User: The target is a HEAT repeat-containing protein from Actinomycetes.

Target sequence: MVQGFDAAMRLMRSRDPQRQEDGFAQLRAHAADYIAALIEQFENEQQDQGLRRWLLELIAEAESSAALPVLAAQLDNADESLRESAIAGLTRLATPEARSTLWRARANGTIA

Starting minibinder sequence: SLNLNLNEKDRPEDPKELKKIVVKSYIRAYKQLVKAYKQEKKKIRDAGLSGEETEKRLAKAEKDFILDLQFGFQRFLDDMRDAN

Predicted structure:
Amino acid sequence: MVQGFDAAMRLMRSRDPQRQEDGFAQLRAHAADYIAALIEQFENEQQDQGLRRWLLELIAEAESSAALPVLAAQLDNADESLRESAIAGLTRLATPEARSTLWRARANGTIA
Amino acid sequence: SLNLNLNEKDRPEDPKELKKIVVKSYIRAYKQLVKAYKQEKKKIRDAGLSGEETEKRLAKAEKDFILDLQFGFQRFLDDMRDAN
């Protein structure tokens, strides 16, 4: 499992767009299984905004309650793609805590 | 405690003024939820899906919207009570 994750991440970090897409597809198929590793990669990557967007999309699609804190933290991000992935991820998760997080963000004007 | 992001110096001491803020925040959240629901319906209708699949997704979106409204109204009632 960790070996497959590392291999997929190497593809996503390559300069070849097709390899990037191949790595994304591999991670997408197992996003819930890799959720802790995906979150770690996202939190450690502060320079490559394209990679951050792909990682958060994977995290948002995983439907894992472990992702709630990182998704909530992106609701006021300046990057629209990160905000949209966070909203979509919390909406998809649909737990009482996720509903509360989104309601509060709307009530406070953090999101539209 | 309130479910609003109010710092101490912006929080009015008068319960009537605090209740006005609670109402305003509820209305803001309600309007944004309605907007999000309308956008979700448009995305579903524009997705090029079969009529059956479109209807299933619209029904789910409506159910989720109703649940979000119910949750938001309960939060509003709690906030109004806590503002007393």

All structures and binding effects here are computed, not measured.

What does L to I at position 67 of the binder do?

Advisor: L67, in the binder's second helix, rests against the target's R99. Predicted affinity rises, and the edit is carried forward. I67 meets the same arginine, so the contacts alone don't explain the gain.

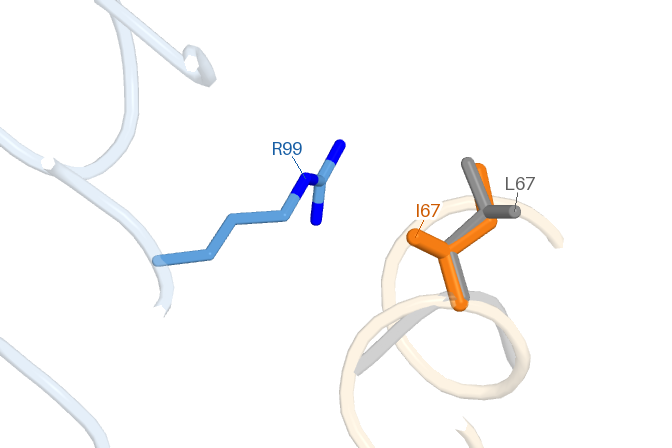
L to I at position 67 beside target R99, with the old side chain gray, the new one orange and target residues blue. These views use one predicted model apiece and draw its polar contacts as dashes; a bond that most other predictions lack is treated as absent in the text.

User: What about G to E at position 72?

Advisor: G72, also in the second helix, grazes the target's W103. Predicted affinity falls sharply against the best design so far. The variant has no reliable bound pose; a long, charged side chain probably finds no room beside the tryptophan.

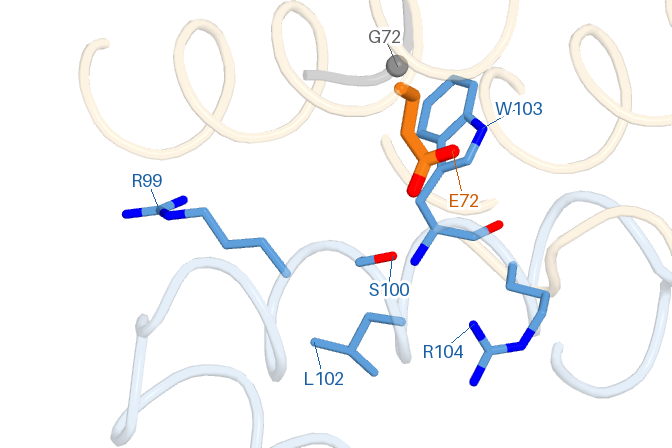
G to E at position 72, laid onto the earlier design's pose, with target R99, S100, L102, W103 and R104.

User: And L to N at position 4 together with Q to F at position 32?

Advisor: L4, in a loop, brushes the target's R104, A107 and N108, while Q32, in the first helix, lies against target R106 and A112. The pair brings a large fall in predicted affinity, and the binder cannot be placed with confidence. A rigid ring may fit poorly where flexible glutamine sat, but neither edit is tested alone.

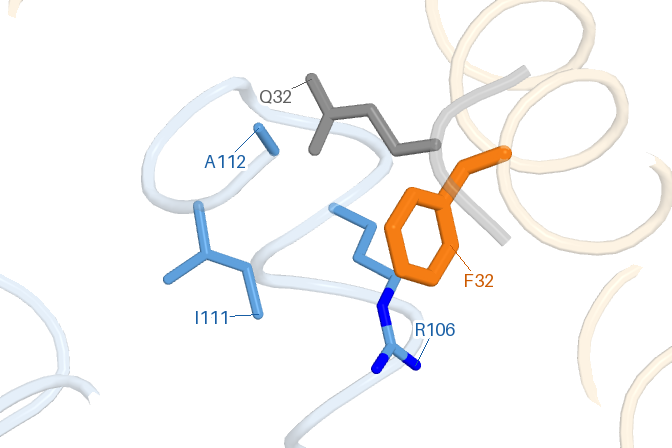
Q to F at position 32, with target R106, I111 and A112.

User: How does Y to D at position 26 fare?

Advisor: Y26, in the first helix, leans on the target's W103. Predicted affinity falls steeply. D26 hardly reaches the tryptophan, and binder R75 now sits near the like-charged target R104. The likely cause is the exchange of a broad aromatic surface for a short, charged group that is costly to bury.

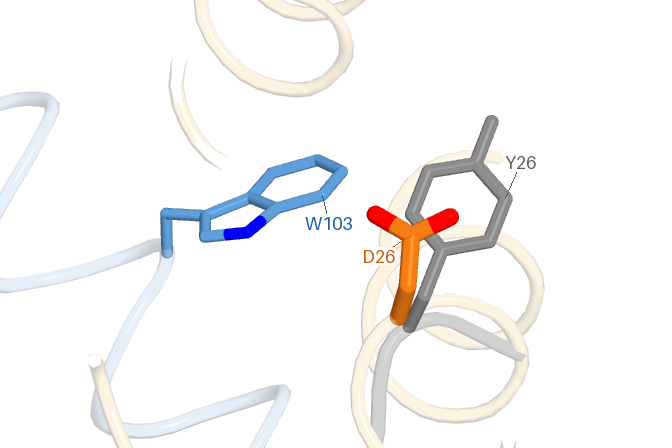
Y to D at position 26, with target W103.

User: What happens with S to I at position 25?

Advisor: S25, in the first helix, sits against the target's A107. Predicted affinity falls far below that of the best design so far. No dependable pose emerges, though a bulky, branched side chain could plausibly hold the two helices apart.

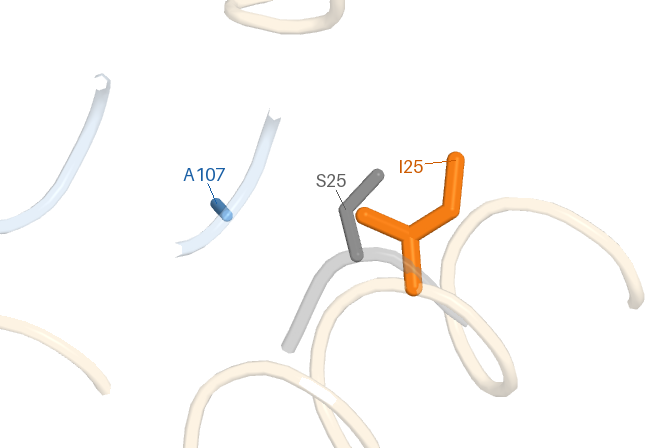
S to I at position 25, with target A107.

User: What about A to G at position 29 with R to H at position 75?

Advisor: A29, in the first helix, nestles among the target's W103, R106 and A107; R75, in the second, only skims W103. Predicted affinity rises, and both edits are kept.

G29 makes only faint contact with those residues. H75 hydrogen-bonds to target S100 and R104 and lies against W103 and R104. Binder L33 gains contact with target R106, and binder D79 forms a salt bridge with target R104, while binder F71 loses contact with target S100. A mostly neutral histidine may suit this arginine-rich surface, and glycine may allow a closer approach, but the credit cannot be divided.

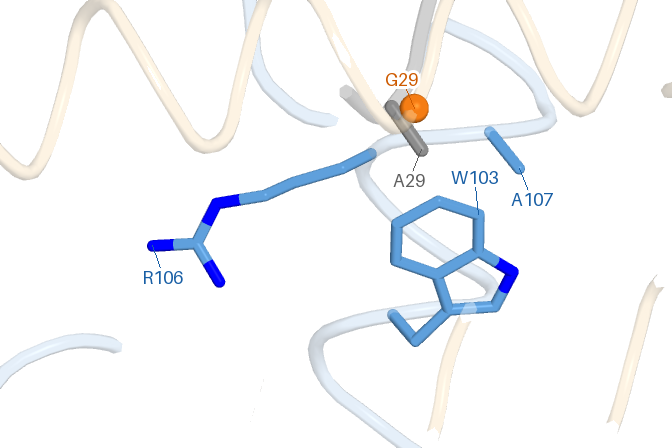
A to G at position 29, with target W103, R106 and A107.

User: What does Y to F at position 30 do?

Advisor: Y30, in the first helix, lightly touches the target's W103. Predicted affinity falls, so tyrosine stays. F30 packs against W103, binder L4 and Y26 gain contact with target A107, and binder N5 trades packing against target N108 for a backbone hydrogen bond. However, binder H75 loses its hydrogen bond and packing with target R104, which may outweigh those gains.

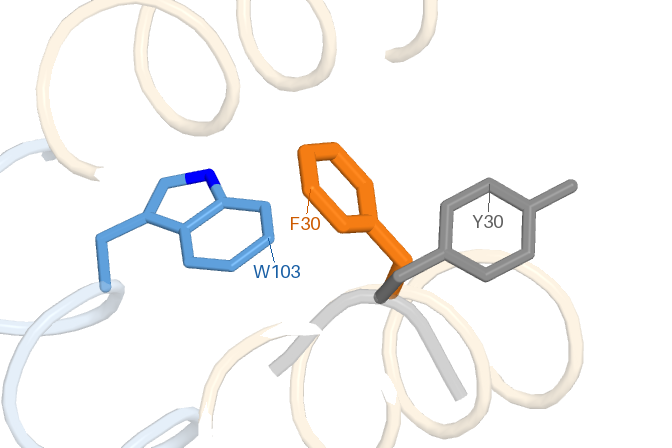
Y to F at position 30, with target W103.

User: And E to T at position 40?

Advisor: E40, in the first helix, has no lasting contact with the target. Predicted affinity is about the same, and the edit is not kept. T40 has none either, which probably explains the indifference.

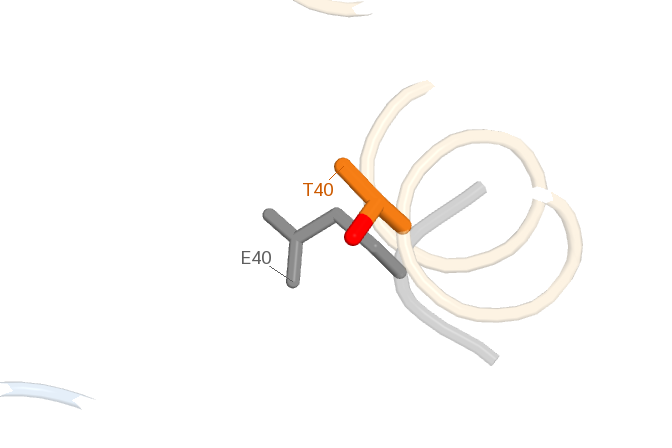
E to T at position 40, with no target residue near enough to draw.

User: How about G to L at position 72?

Advisor: G72, in the second helix, is just within reach of the target's W103. There is a large fall in predicted affinity, with no trustworthy pose. Since both hydrophobic leucine and charged glutamate fare badly, size is a likelier problem than charge.

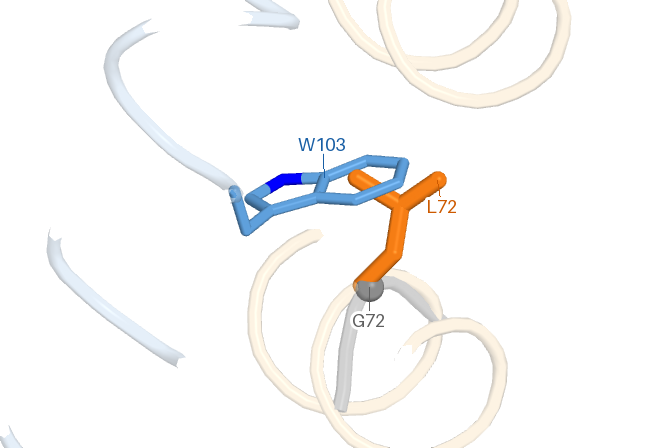
G to L at position 72, laid onto the earlier design's pose, with target W103.

User: What comes of R to M at position 28?

Advisor: R28, in the first helix, touches the target's A107 and hydrogen-bonds to its backbone. Predicted affinity holds roughly steady, and arginine stays. M28 keeps the packing without the bond. Binder H75 and D79 also lose their contacts with target R104, so losing that grip cannot by itself explain the result at position 30.

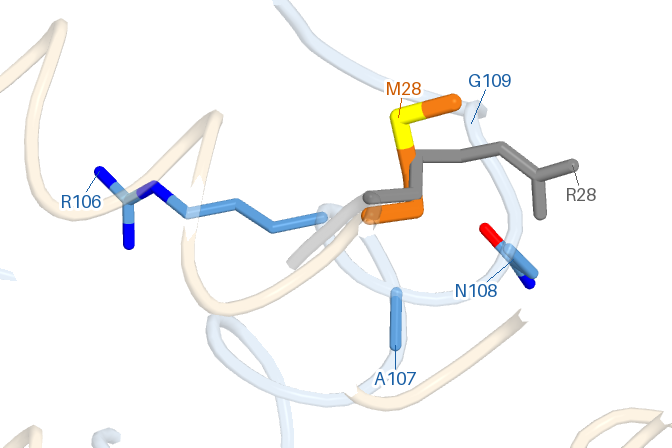
R to M at position 28, with target R106, A107, N108 and G109.

User: And K to M at position 35?

Advisor: K35, in the first helix, grazes A112 at the target's end. The variant is about level with the best design so far in predicted affinity and is set aside. M35 makes no stable contact, suggesting the lysine's touch adds little.

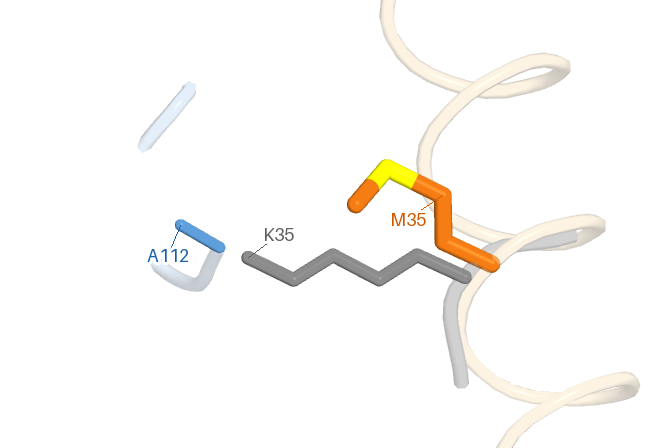
K to M at position 35, with target A112.

User: What about R to Q at position 28?

Advisor: R28 rests on the target's A107 and donates a hydrogen bond to its backbone. Predicted affinity is essentially unchanged, so R28 remains. Q28 preserves both interactions. Together with the methionine variant, this suggests that neither the charge nor the bond is essential.

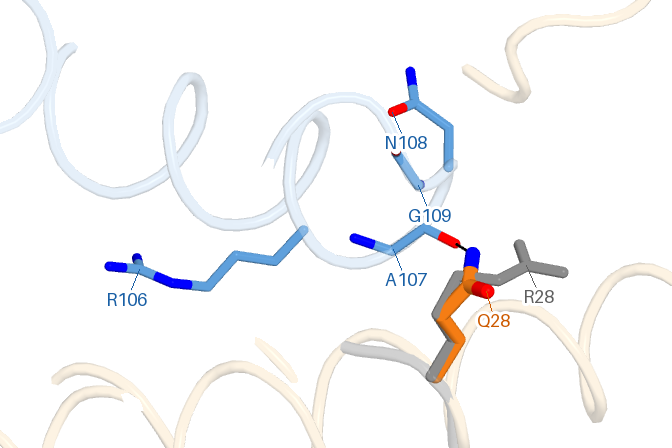
R to Q at position 28, with target R106, A107, N108 and G109.

User: How does K to N at position 35 do?

Advisor: K35 has only its glancing contact with the target's A112. The edit leaves predicted affinity about where it was and is not adopted. The shorter, polar N35 does not settle against the target, as fits a position at the rim.

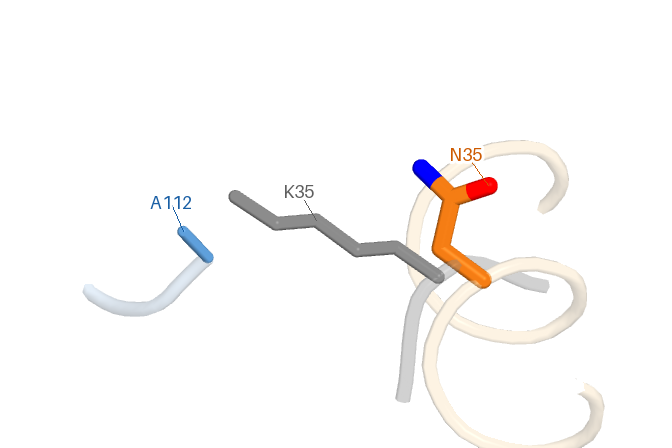
K to N at position 35, with target A112.

User: And K to E at position 35?

Advisor: This reverses the charge of the lysine that brushes target A112. Predicted affinity shows no real change, and K35 stays. E35 finds no steady partner. With hydrophobic, polar and acidic replacements all tolerated, this position seems to contribute little.

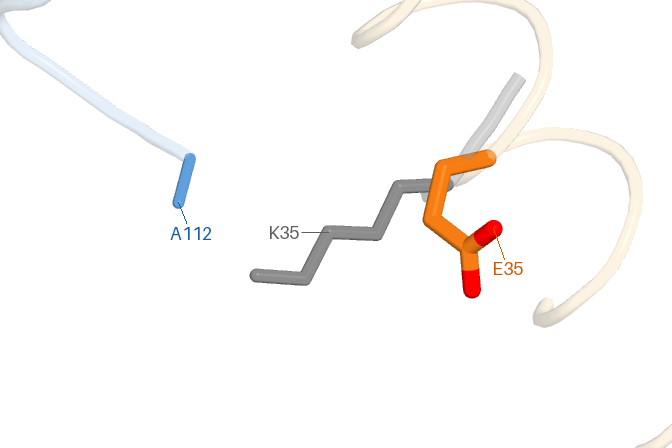
K to E at position 35, with target A112.

User: What does F to V at position 71 do?

Advisor: In the best design so far, F71 on the second helix lies against the target's P96 and R99. Predicted affinity rises, and valine is carried forward. V71 keeps only the R99 contact. A compact side chain may sit more comfortably along the arginine's hydrocarbon stem, though no new contact accounts for the gain.

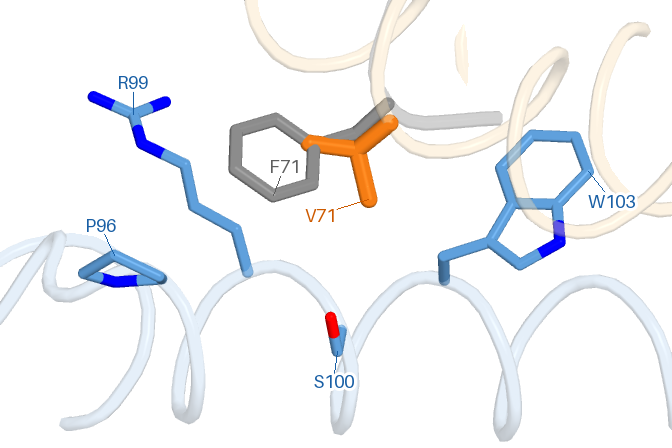
F to V at position 71, with target P96, R99, S100 and W103.

User: What about N to K at position 3?

Advisor: N3, in the binder's opening loop, touches the target's R104 and makes a backbone hydrogen bond with it. Predicted affinity stays level, and the edit is dropped. K3 scarcely meets R104, while binder Q32 gains contact with target A112. The changes may offset each other, or both may be minor.

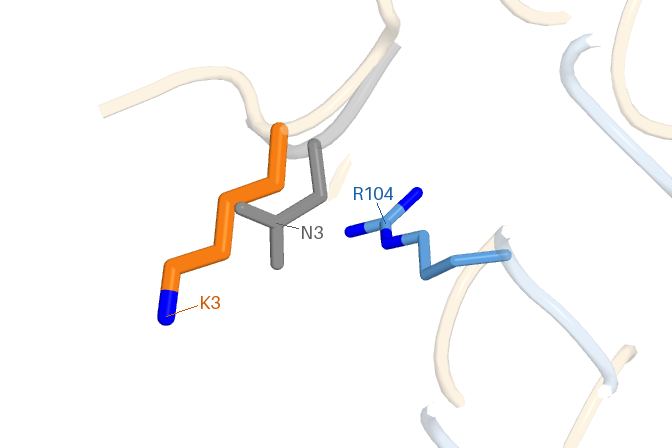
N to K at position 3, with target R104.

User: And N to L at position 3?

Advisor: N3 again starts with its packing and backbone bond to target R104. No appreciable shift in predicted affinity follows, so asparagine stays. L3 has no persistent target contact and nothing is gained elsewhere, which suggests this loop interaction is dispensable.

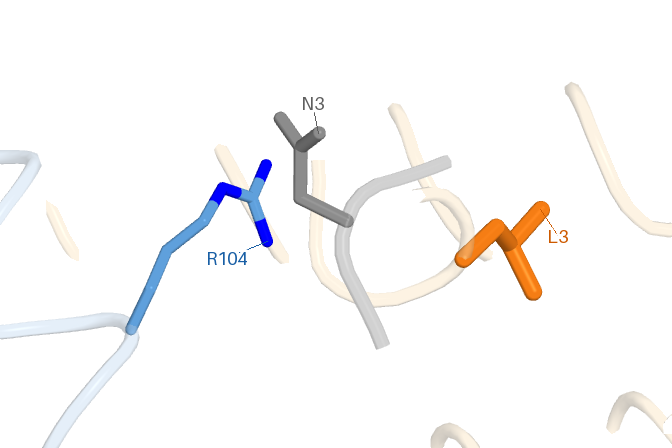
N to L at position 3, with target R104.

User: How about L to I at position 4?

Advisor: L4, in the same loop, skims the target's R104 and N108. Predicted affinity is much the same, and leucine is retained. I4 brushes only N108, and binder N5 gains a backbone hydrogen bond to that residue. The loop may be too mobile for such a bond to matter much.

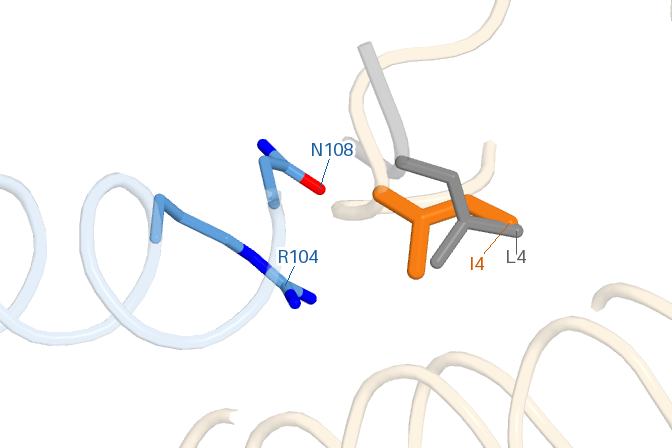
L to I at position 4, with target R104 and N108.

User: What happens with D to E at position 79?

Advisor: D79, in the second helix, forms a salt bridge with the target's R104. Predicted affinity neither rises nor falls appreciably, and D79 stays. The longer E79 loses the bridge, while binder K35 gains a hydrogen bond to the backbone of target A112. That bond may compensate, or the bridge may be worth little, as is common for ion pairs exposed to water.

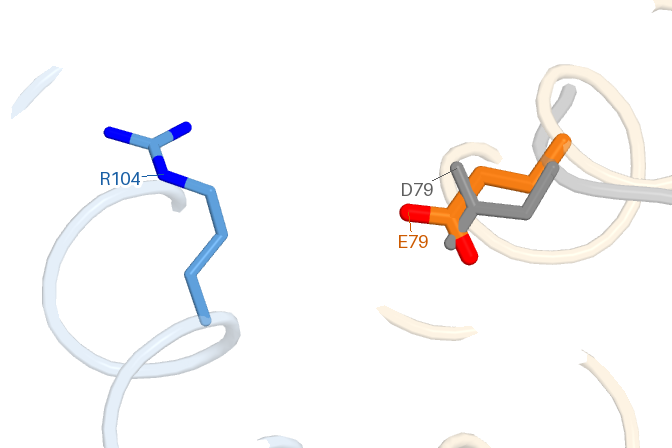
D to E at position 79, with target R104.

User: Which design is best overall?

Advisor: It combines L to I at position 67, A to G at position 29, R to H at position 75 and F to V at position 71. Its predicted affinity is far above the start's, and its interface is modelled with confidence.

Final sequence: SLNLNLNEKDRPEDPKELKKIVVKSYIRGYKQLVKAYKQEKKKIRDAGLSGEETEKRLAKAEKDFIIDLQVGFQHFLDDMRDAN

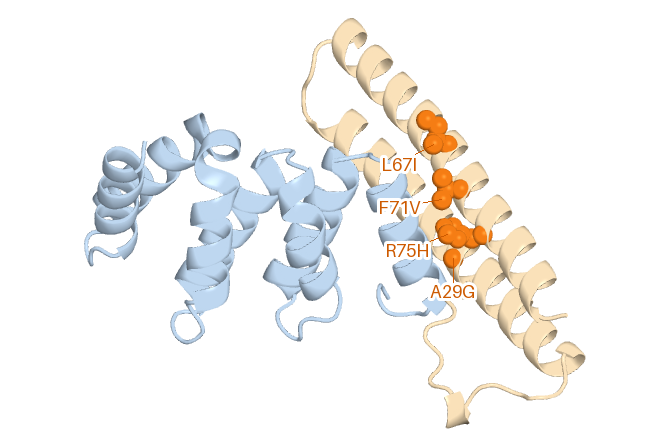
The whole final complex, with the target pale blue, the binder pale orange and side chains that differ from the start as orange spheres.

User: What does this target want from a binder?

Advisor: The predictions favor two helices fitted closely against the target's helical stretch from R99 to N108. Around target R99, they favor branched hydrophobic side chains at binder positions 67 and 71, with binder D64 and D68 supplying salt bridges. Target W103 is met by the binder's aromatic Y26 and by H75, which also hydrogen-bonds to target S100 and R104. That histidine is favored together with glycine at binder position 29. Binder Q32 and L33 cover target R106, though their individual worth is untested.

Small residues are favored where space appears tight: glycine at binder position 72 and serine at 25. The predictions argue against bulk at either site, aspartate at 26, phenylalanine at 30, and asparagine at 4 combined with phenylalanine at 32. Binder positions 3, 28, 35, 40 and 79 tolerate the replacements tried, as does position 4 with isoleucine, so fit around the target's R99, W103 and A107 appears to matter more than polar contacts at the rim.